The starting design was an 85-residue minibinder directed at a PqqD family peptide modification chaperone from Halobacillus.

Target sequence: MRPLLKRKKQYEVVEMDKEWMVLDLEAYTITTLNEVGSFCWSILHEDKSLEDMVEMVAEEYRMEPRDVEHDVTLFINKMKHVGLIEHVS

Starting binder sequence: QPRRIESFRASESGRFYFRAVTYRVSEEDLKLVILAKRLARRAERRGPDSPAARELFAVLQGAPDGEQSLYEFLRLAREALEELQ

All structures and outcomes here came from computational prediction, and none was confirmed by experiment.

The binder laid its second strand alongside the target, with backbone hydrogen bonds running from binder Arg19, Val21, Tyr23 and Val25 to target Asn34, Thr32, Ile30 and Tyr28, respectively. On one side of this pairing, binder Phe8, Phe16 and Phe18 lay against the target's helices. On the other, binder helices covered a sheet surface that included target Met21, Leu23 and Ile30.

## Trial 1: A20L

Binder Ala20, on the pairing strand, only grazed target Thr31, Thr32, Leu33, Phe75 and Met79. Relative to the starting design, A20L strengthened the predicted association, and this variant became the best design so far.

Leucine packed against target Thr31, Leu33, Phe75, Lys78, Met79 and Val82. The likely reason for the gain was that a larger side chain filled a mostly hydrophobic pocket that alanine's methyl group could hardly reach.

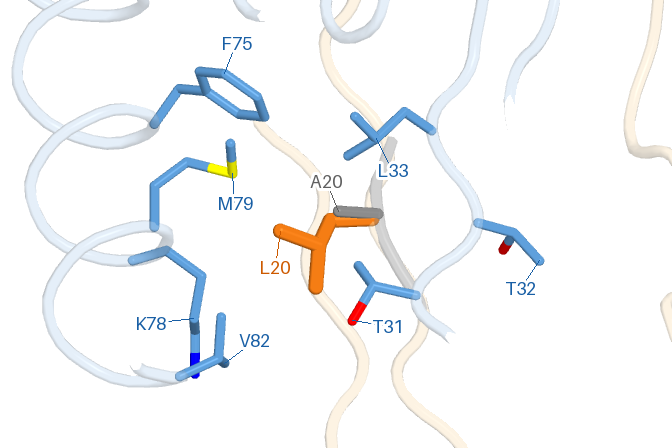
A20L beside target Leu33, Phe75 and Met79, with the old side chain in gray, the new one in orange and target residues in blue. These views use one predicted model apiece and draw its polar contacts as dashes; the discussion ignores those that don't recur across predictions.

## Trial 2: F16P, Y17L, T22H, V59A

Binder Phe16 rested on target Val36, Tyr61, Met63 and Val68, and Tyr17 hydrogen-bonded through its backbone to target Asn34. Binder Thr22 touched target Thr29 and bonded to Thr31, while Val59 brushed target Met16. If tested, the variant was expected to come out behind the best design so far.

Pro16 gave up the aromatic ring's packing, although Leu17 reached target Val36 and Val68. His22 kept the threonine's contacts and added target Val82, and Ala59 remained peripheral. Losing the ring was a plausible cost, but the substitutions could not be separated here.

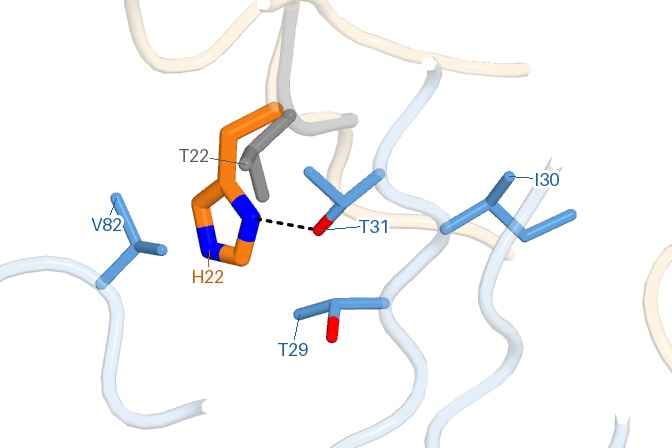
T22H with target Thr29, Thr31 and Val82.

## Trial 3: E6K, F8W, L20V, V25I

Binder Glu6 formed a salt bridge with target Lys78 and contacted His81 and Val82. Binder Phe8 lay on target Leu74, Phe75 and Lys78, Leu20 filled its pocket, and Val25 touched target Tyr28, Thr29 and Ile30. With these substitutions in place, the binder was predicted to underperform the best design so far.

Lys6 made no lasting contact, whereas Trp8 kept the same partners. Val20 retained only target Leu33, Phe75 and Met79, and Ile25 kept its backbone pairing but packed only on target Ile30. Placing a positive charge near target Lys78 may have contributed, though no substitution was isolated.

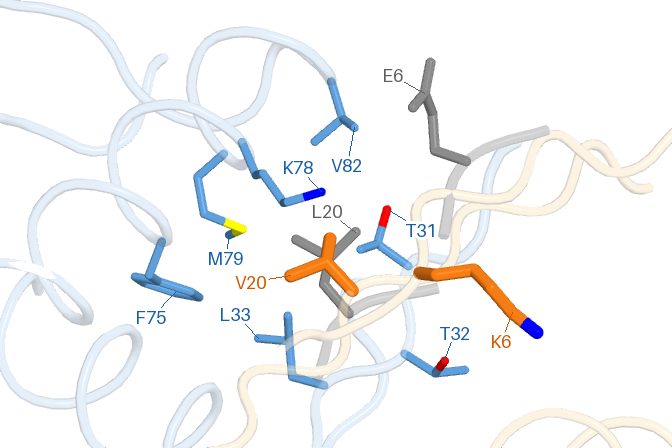
L20V and E6K with target Leu33, Phe75, Lys78, Met79 and Val82.

## Trial 4: A10G, S13A, V25R, K37R

Binder Ala10 and Ser13 both contacted target Asp71, and Val25 sat against target Tyr28, Thr29 and Ile30. Binder Lys37 formed a salt bridge with target Glu12 and also met Val13 and Val14. Together, the substitutions made predicted binding weaker.

Gly10 and Ala13 came away from the target, and Arg25 kept its backbone pairing but packed only on target Ile30. Arg37 lost the salt bridge despite retaining a positive charge. Several small losses probably added up.

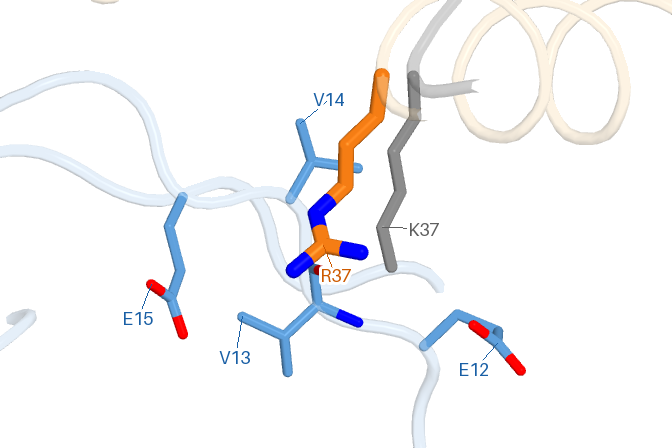
K37R with target Glu12, Val13 and Val14.

## Trial 5: L30M

Binder Leu30, in the first helix, covered target Leu23, Leu25, Tyr28 and Ile30. Carrying L30M, the design was predicted to bind about as well as the best design so far, which stayed in place.

Methionine touched the same residues. This hydrophobic patch apparently accepted a flexible, unbranched side chain as readily as a branched one of similar size.

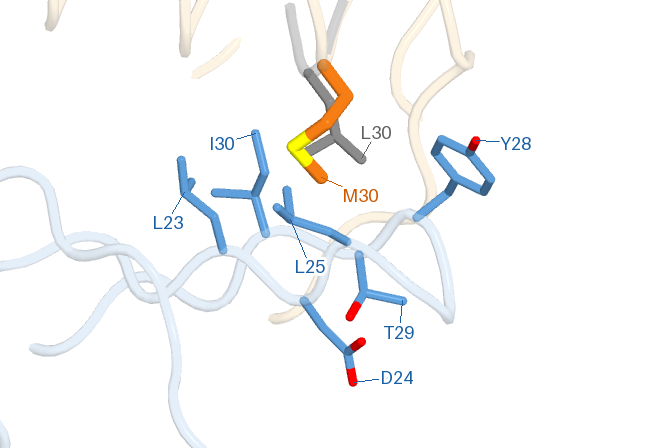
L30M with target Leu23, Leu25, Tyr28 and Ile30.

## Trial 6: E12R, T22N, L30M, E67D

Binder Glu12 contacted target His70 and made a backbone hydrogen bond to Asp71, whose negative charge lay close to its own. Binder Thr22 met target Thr29 and Thr31, Leu30 covered its hydrophobic patch, and Glu67 had no stable partner. The model suggested that these substitutions left affinity about where it was, so none was kept.

Arg12 removed the pairing of like charges but lost the hydrogen bond to target His70. Asn22 still bonded to target Thr31 and traded Thr29 for Val82. Met30 preserved the packing, and Asp67 stayed clear of the target. The changes may each have been minor, or may have offset one another.

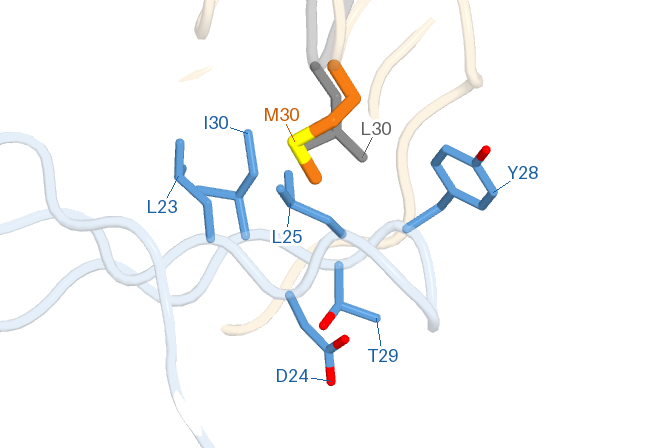
L30M, one of this trial's substitutions, with target Leu23, Leu25, Tyr28 and Ile30.

## Trial 7: E6Y

Binder Glu6 paired with target Lys78, hydrogen-bonded to His81 and touched Val82. Relative to the best design so far, E6Y did not appreciably alter the predicted association and was not carried forward.

Tyrosine packed against target His81 and Val82 without a salt bridge. Either the ring compensated for the lost charge pair, or this position contributed little to begin with.

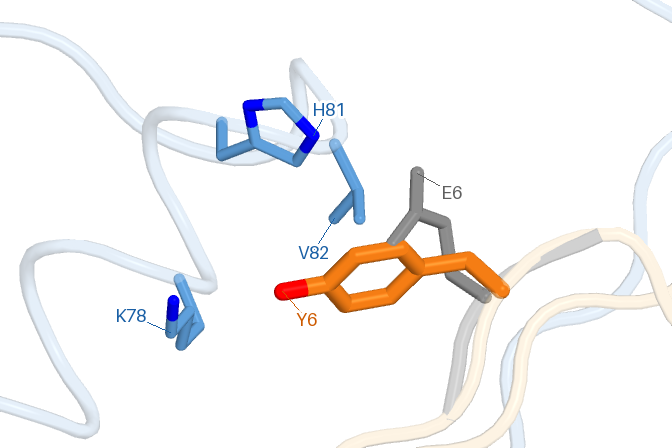
E6Y with target Lys78, His81 and Val82.

## Trial 8: E12R

Binder Glu12, which lay against target His70 and near the like-charged Asp71, was now changed alone. If tested, E12R was expected to come out level with the best design so far, and glutamate was retained.

This time arginine kept the hydrogen bond and packing with target His70, as well as the backbone bond to Asp71. Reversing the charge brought no evident benefit, which suggested that the nearby acid had imposed little penalty.

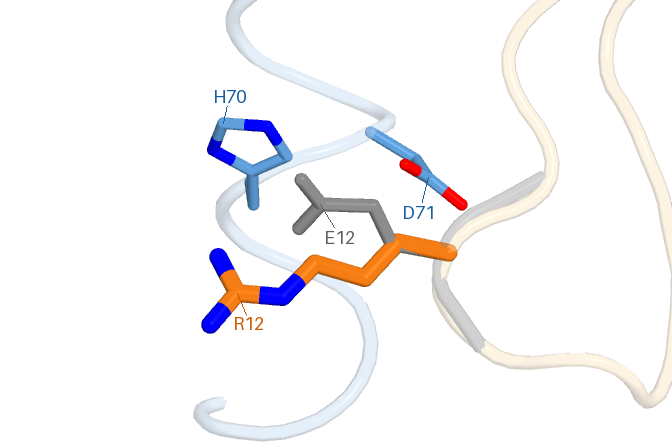
E12R with target His70 and Asp71.

## Trial 9: F18L

Binder Phe18 sat among target Val36, Gly37, Cys40, Asp71, Val72 and Phe75. With F18L in place, the binder was predicted to match the best design so far, and phenylalanine stayed.

Leucine no longer reached target Gly37 or Cys40 but kept the other partners. The pocket seemed to be satisfied by a sizeable hydrophobic group, whether aromatic or not.

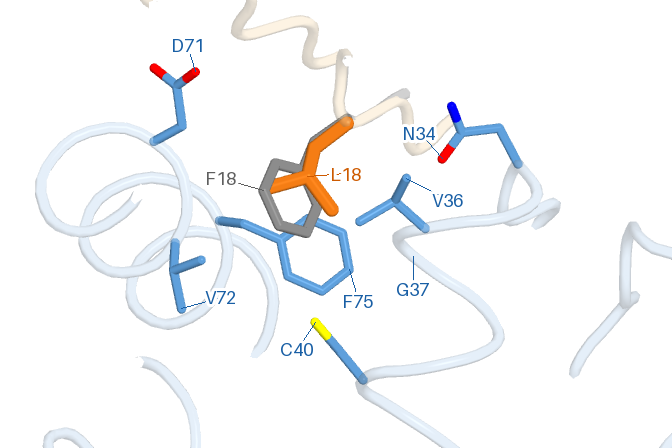
F18L with target Val36, Gly37, Cys40, Val72 and Phe75.

## Trial 10: E6Q, S13H, F18D, I34V

Binder Glu6 paired with target Lys78, Ser13 made a backbone bond to target Asp71, Phe18 occupied its pocket, and Ile34 touched target Leu23. This combination made predicted binding far weaker.

Asp18 held on only to target Phe75. Gln6 and Val34 merely skimmed the surface, and His13 lost steady contact. F18D was the leading suspect, since a carboxylate is costly to bury in a hydrophobic pocket, especially beside another acid such as target Asp71. It was not tried alone, however.

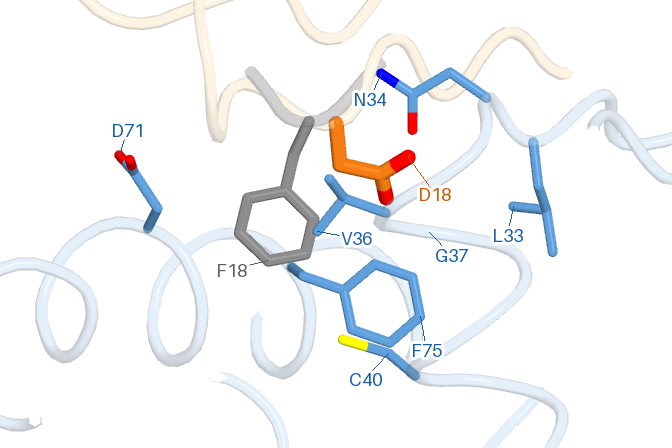
F18D with target Val36, Cys40, Asp71 and Phe75.

## Trial 11: E12N, R19I, I34H, L60Y

Binder Glu12 contacted target His70 and Asp71, Arg19 paired with target Asn34, and Ile34 touched target Leu23. Binder Leu60 packed on target Met16 and shared a backbone hydrogen bond with Asp17. Carrying these substitutions, the design was predicted to be a weaker binder than the best design so far.

Asn12 only brushed target Asp67 and Asp71, while Ile19 preserved the contacts with target Asn34. His34 shifted to target Glu12, and Tyr60 kept target Met16 but lost the backbone bond. The decline may have reflected these scattered losses, with no single cause established.

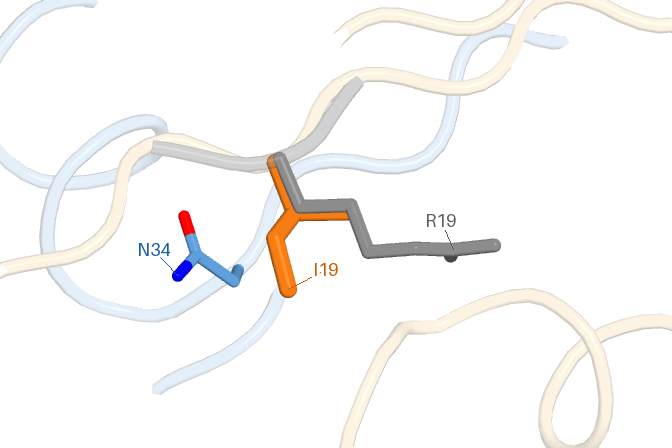
R19I with target Asn34.

## Trial 12: E6D

Binder Glu6 contacted target Lys78, His81 and Val82. The model suggested that E6D left affinity essentially unchanged, and the substitution was set aside.

The shorter acid kept the salt bridge and the contact with target Val82 but lost the bond to His81. Taken with E6Y, this pointed to a tolerant position.

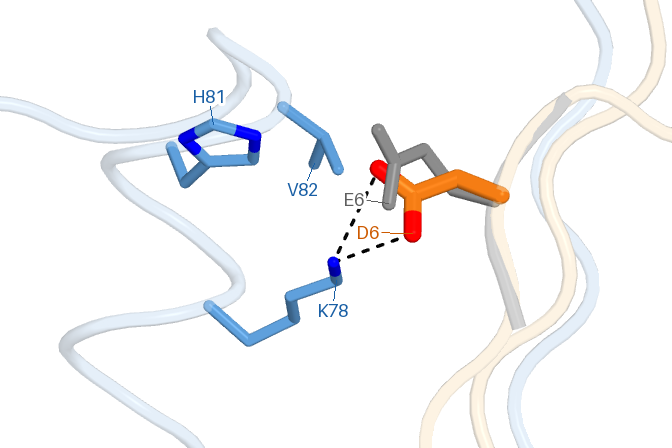
E6D with target Lys78, His81 and Val82.

## Trial 13: L20T

Binder Leu20 packed against target Thr31, Leu33, Phe75, Lys78, Met79 and Val82. Relative to the best design so far, L20T made no clear difference to the predicted association, so leucine remained.

Threonine kept target Leu33, Phe75 and Met79, suggesting that reaching this core mattered more than leucine's additional contacts. Valine had touched the same core in trial 3, so its smaller size was an unconvincing explanation for that trial's decline.

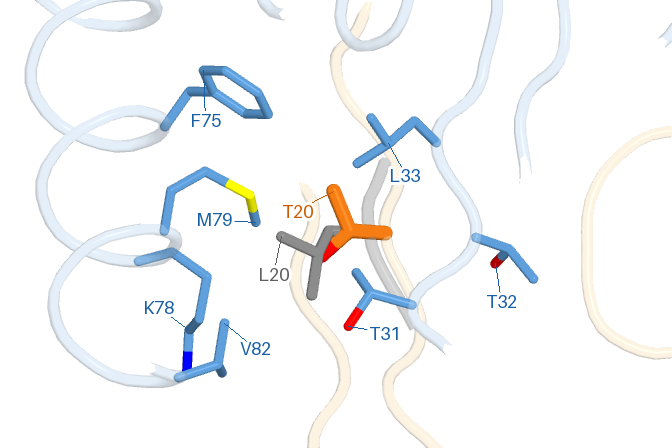
L20T with target Leu33, Phe75 and Met79.

## Trial 14: R19K, E27P, P64G, G66A

Binder Arg19 paired with target Asn34, and Glu27 rested on target Tyr28. Binder Pro64 had no regular partner, while Gly66 just approached target Glu19. If tested, the variant was expected to come out ahead, and it became the best design so far with all four substitutions carried forward.

Lys19 and Pro27 kept their predecessors' contacts, and Gly64 remained free of the target. Ala66 gained a backbone hydrogen bond to target Glu19 and packed on Thr32. These new contacts offered one explanation. Alanine also favors helices more than glycine does, and proline often suits the start of a helix, so Ala66 and Pro27 may have steadied the binder. The credit nevertheless belonged to the set.

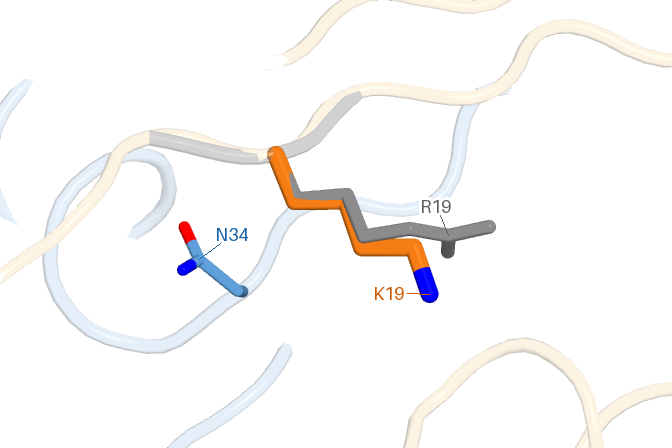
R19K with target Asn34.

## Trial 15: Y17L

Binder Tyr17, in the loop before the pairing strand, contacted target Asn34 through a backbone hydrogen bond. With Y17L in place, the binder was predicted to underperform the best design so far.

Leucine kept that bond, so the contacts did not explain the decline. Tyrosine may have helped shape the loop. The result also raised the possibility that Y17L had contributed to the loss in trial 2.

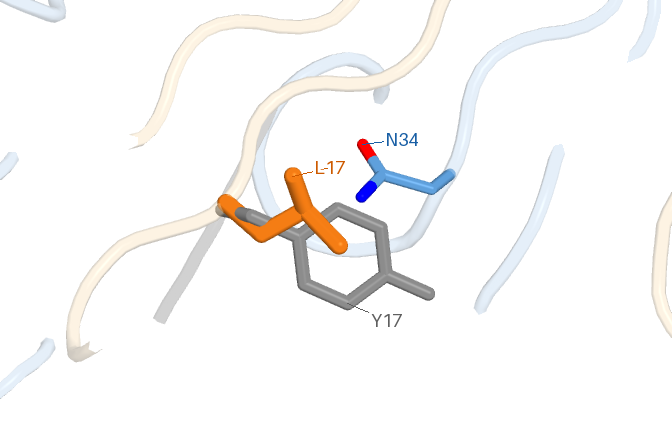
Y17L with target Asn34.

## Trial 16: R15W

Binder Arg15, in the same loop, lay against target Met63. R15W made predicted binding weaker.

Tryptophan also packed on target Met63 and found no new partner. The contacts gave no clear reason, although a rigid ring may have fitted less easily than arginine's flexible chain.

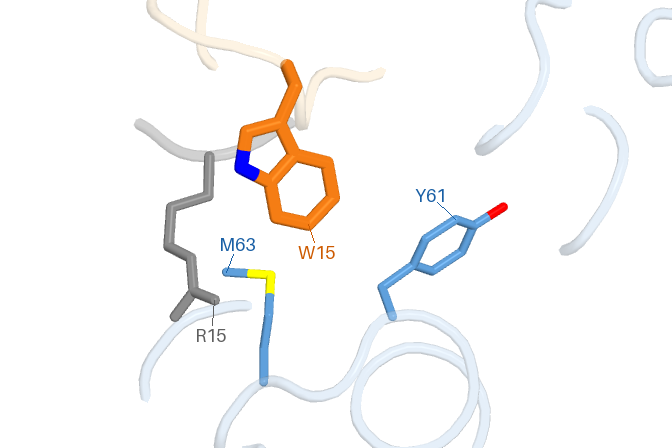
R15W with target Tyr61 and Met63, with the old binder overlaid on the new pose.

## The final design and the target's preferences

The best design overall came from trial 14 and carried R19K, A20L, E27P, P64G and G66A. It was predicted to bind far better than the starting design, and its interface was modelled with confidence.

Final binder sequence: QPRRIESFRASESGRFYFKLVTYRVSPEDLKLVILAKRLARRAERRGPDSPAARELFAVLQGAGDAEQSLYEFLRLAREALEELQ

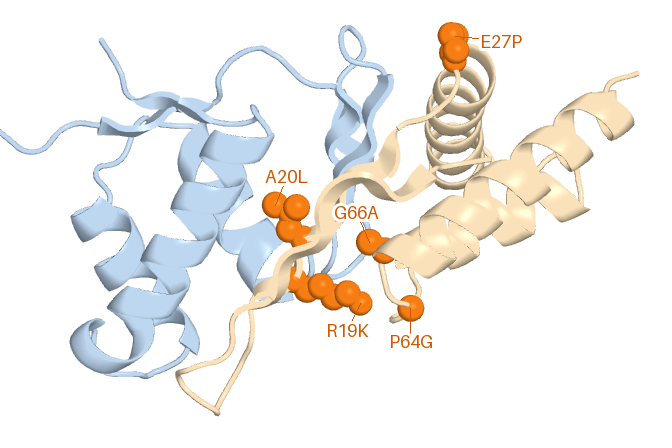
The final complex, with the target in pale blue, the binder in pale orange and the side chains that differ from the start as orange spheres.

The predictions favored a binder strand paired along target Tyr28 to Asn34, with hydrophobic packing on both sides. Binder position 20 did best with a side chain that reached target Leu33, Phe75 and Met79: leucine improved on alanine, and threonine was comparable to leucine. Position 18 suited phenylalanine or leucine against target Val36, Val72 and Phe75, and position 30 suited leucine or methionine over target Leu23 and Ile30.

Binder Phe8, Phe16, Val25 and Lys37 also carried the interface, although they were changed only in combinations, all of them unfavorable. Position 6 accepted glutamate, aspartate or tyrosine, and position 12 glutamate or arginine. Lys19, Pro27, Gly64 and Ala66 were favored as a group.

The predictions argued directly against leucine at binder position 17 and tryptophan at 15, even though both preserved the existing contacts. Evidence from combined substitutions also counted against proline at 16 and, above all, an acid in the hydrophobic pocket at 18.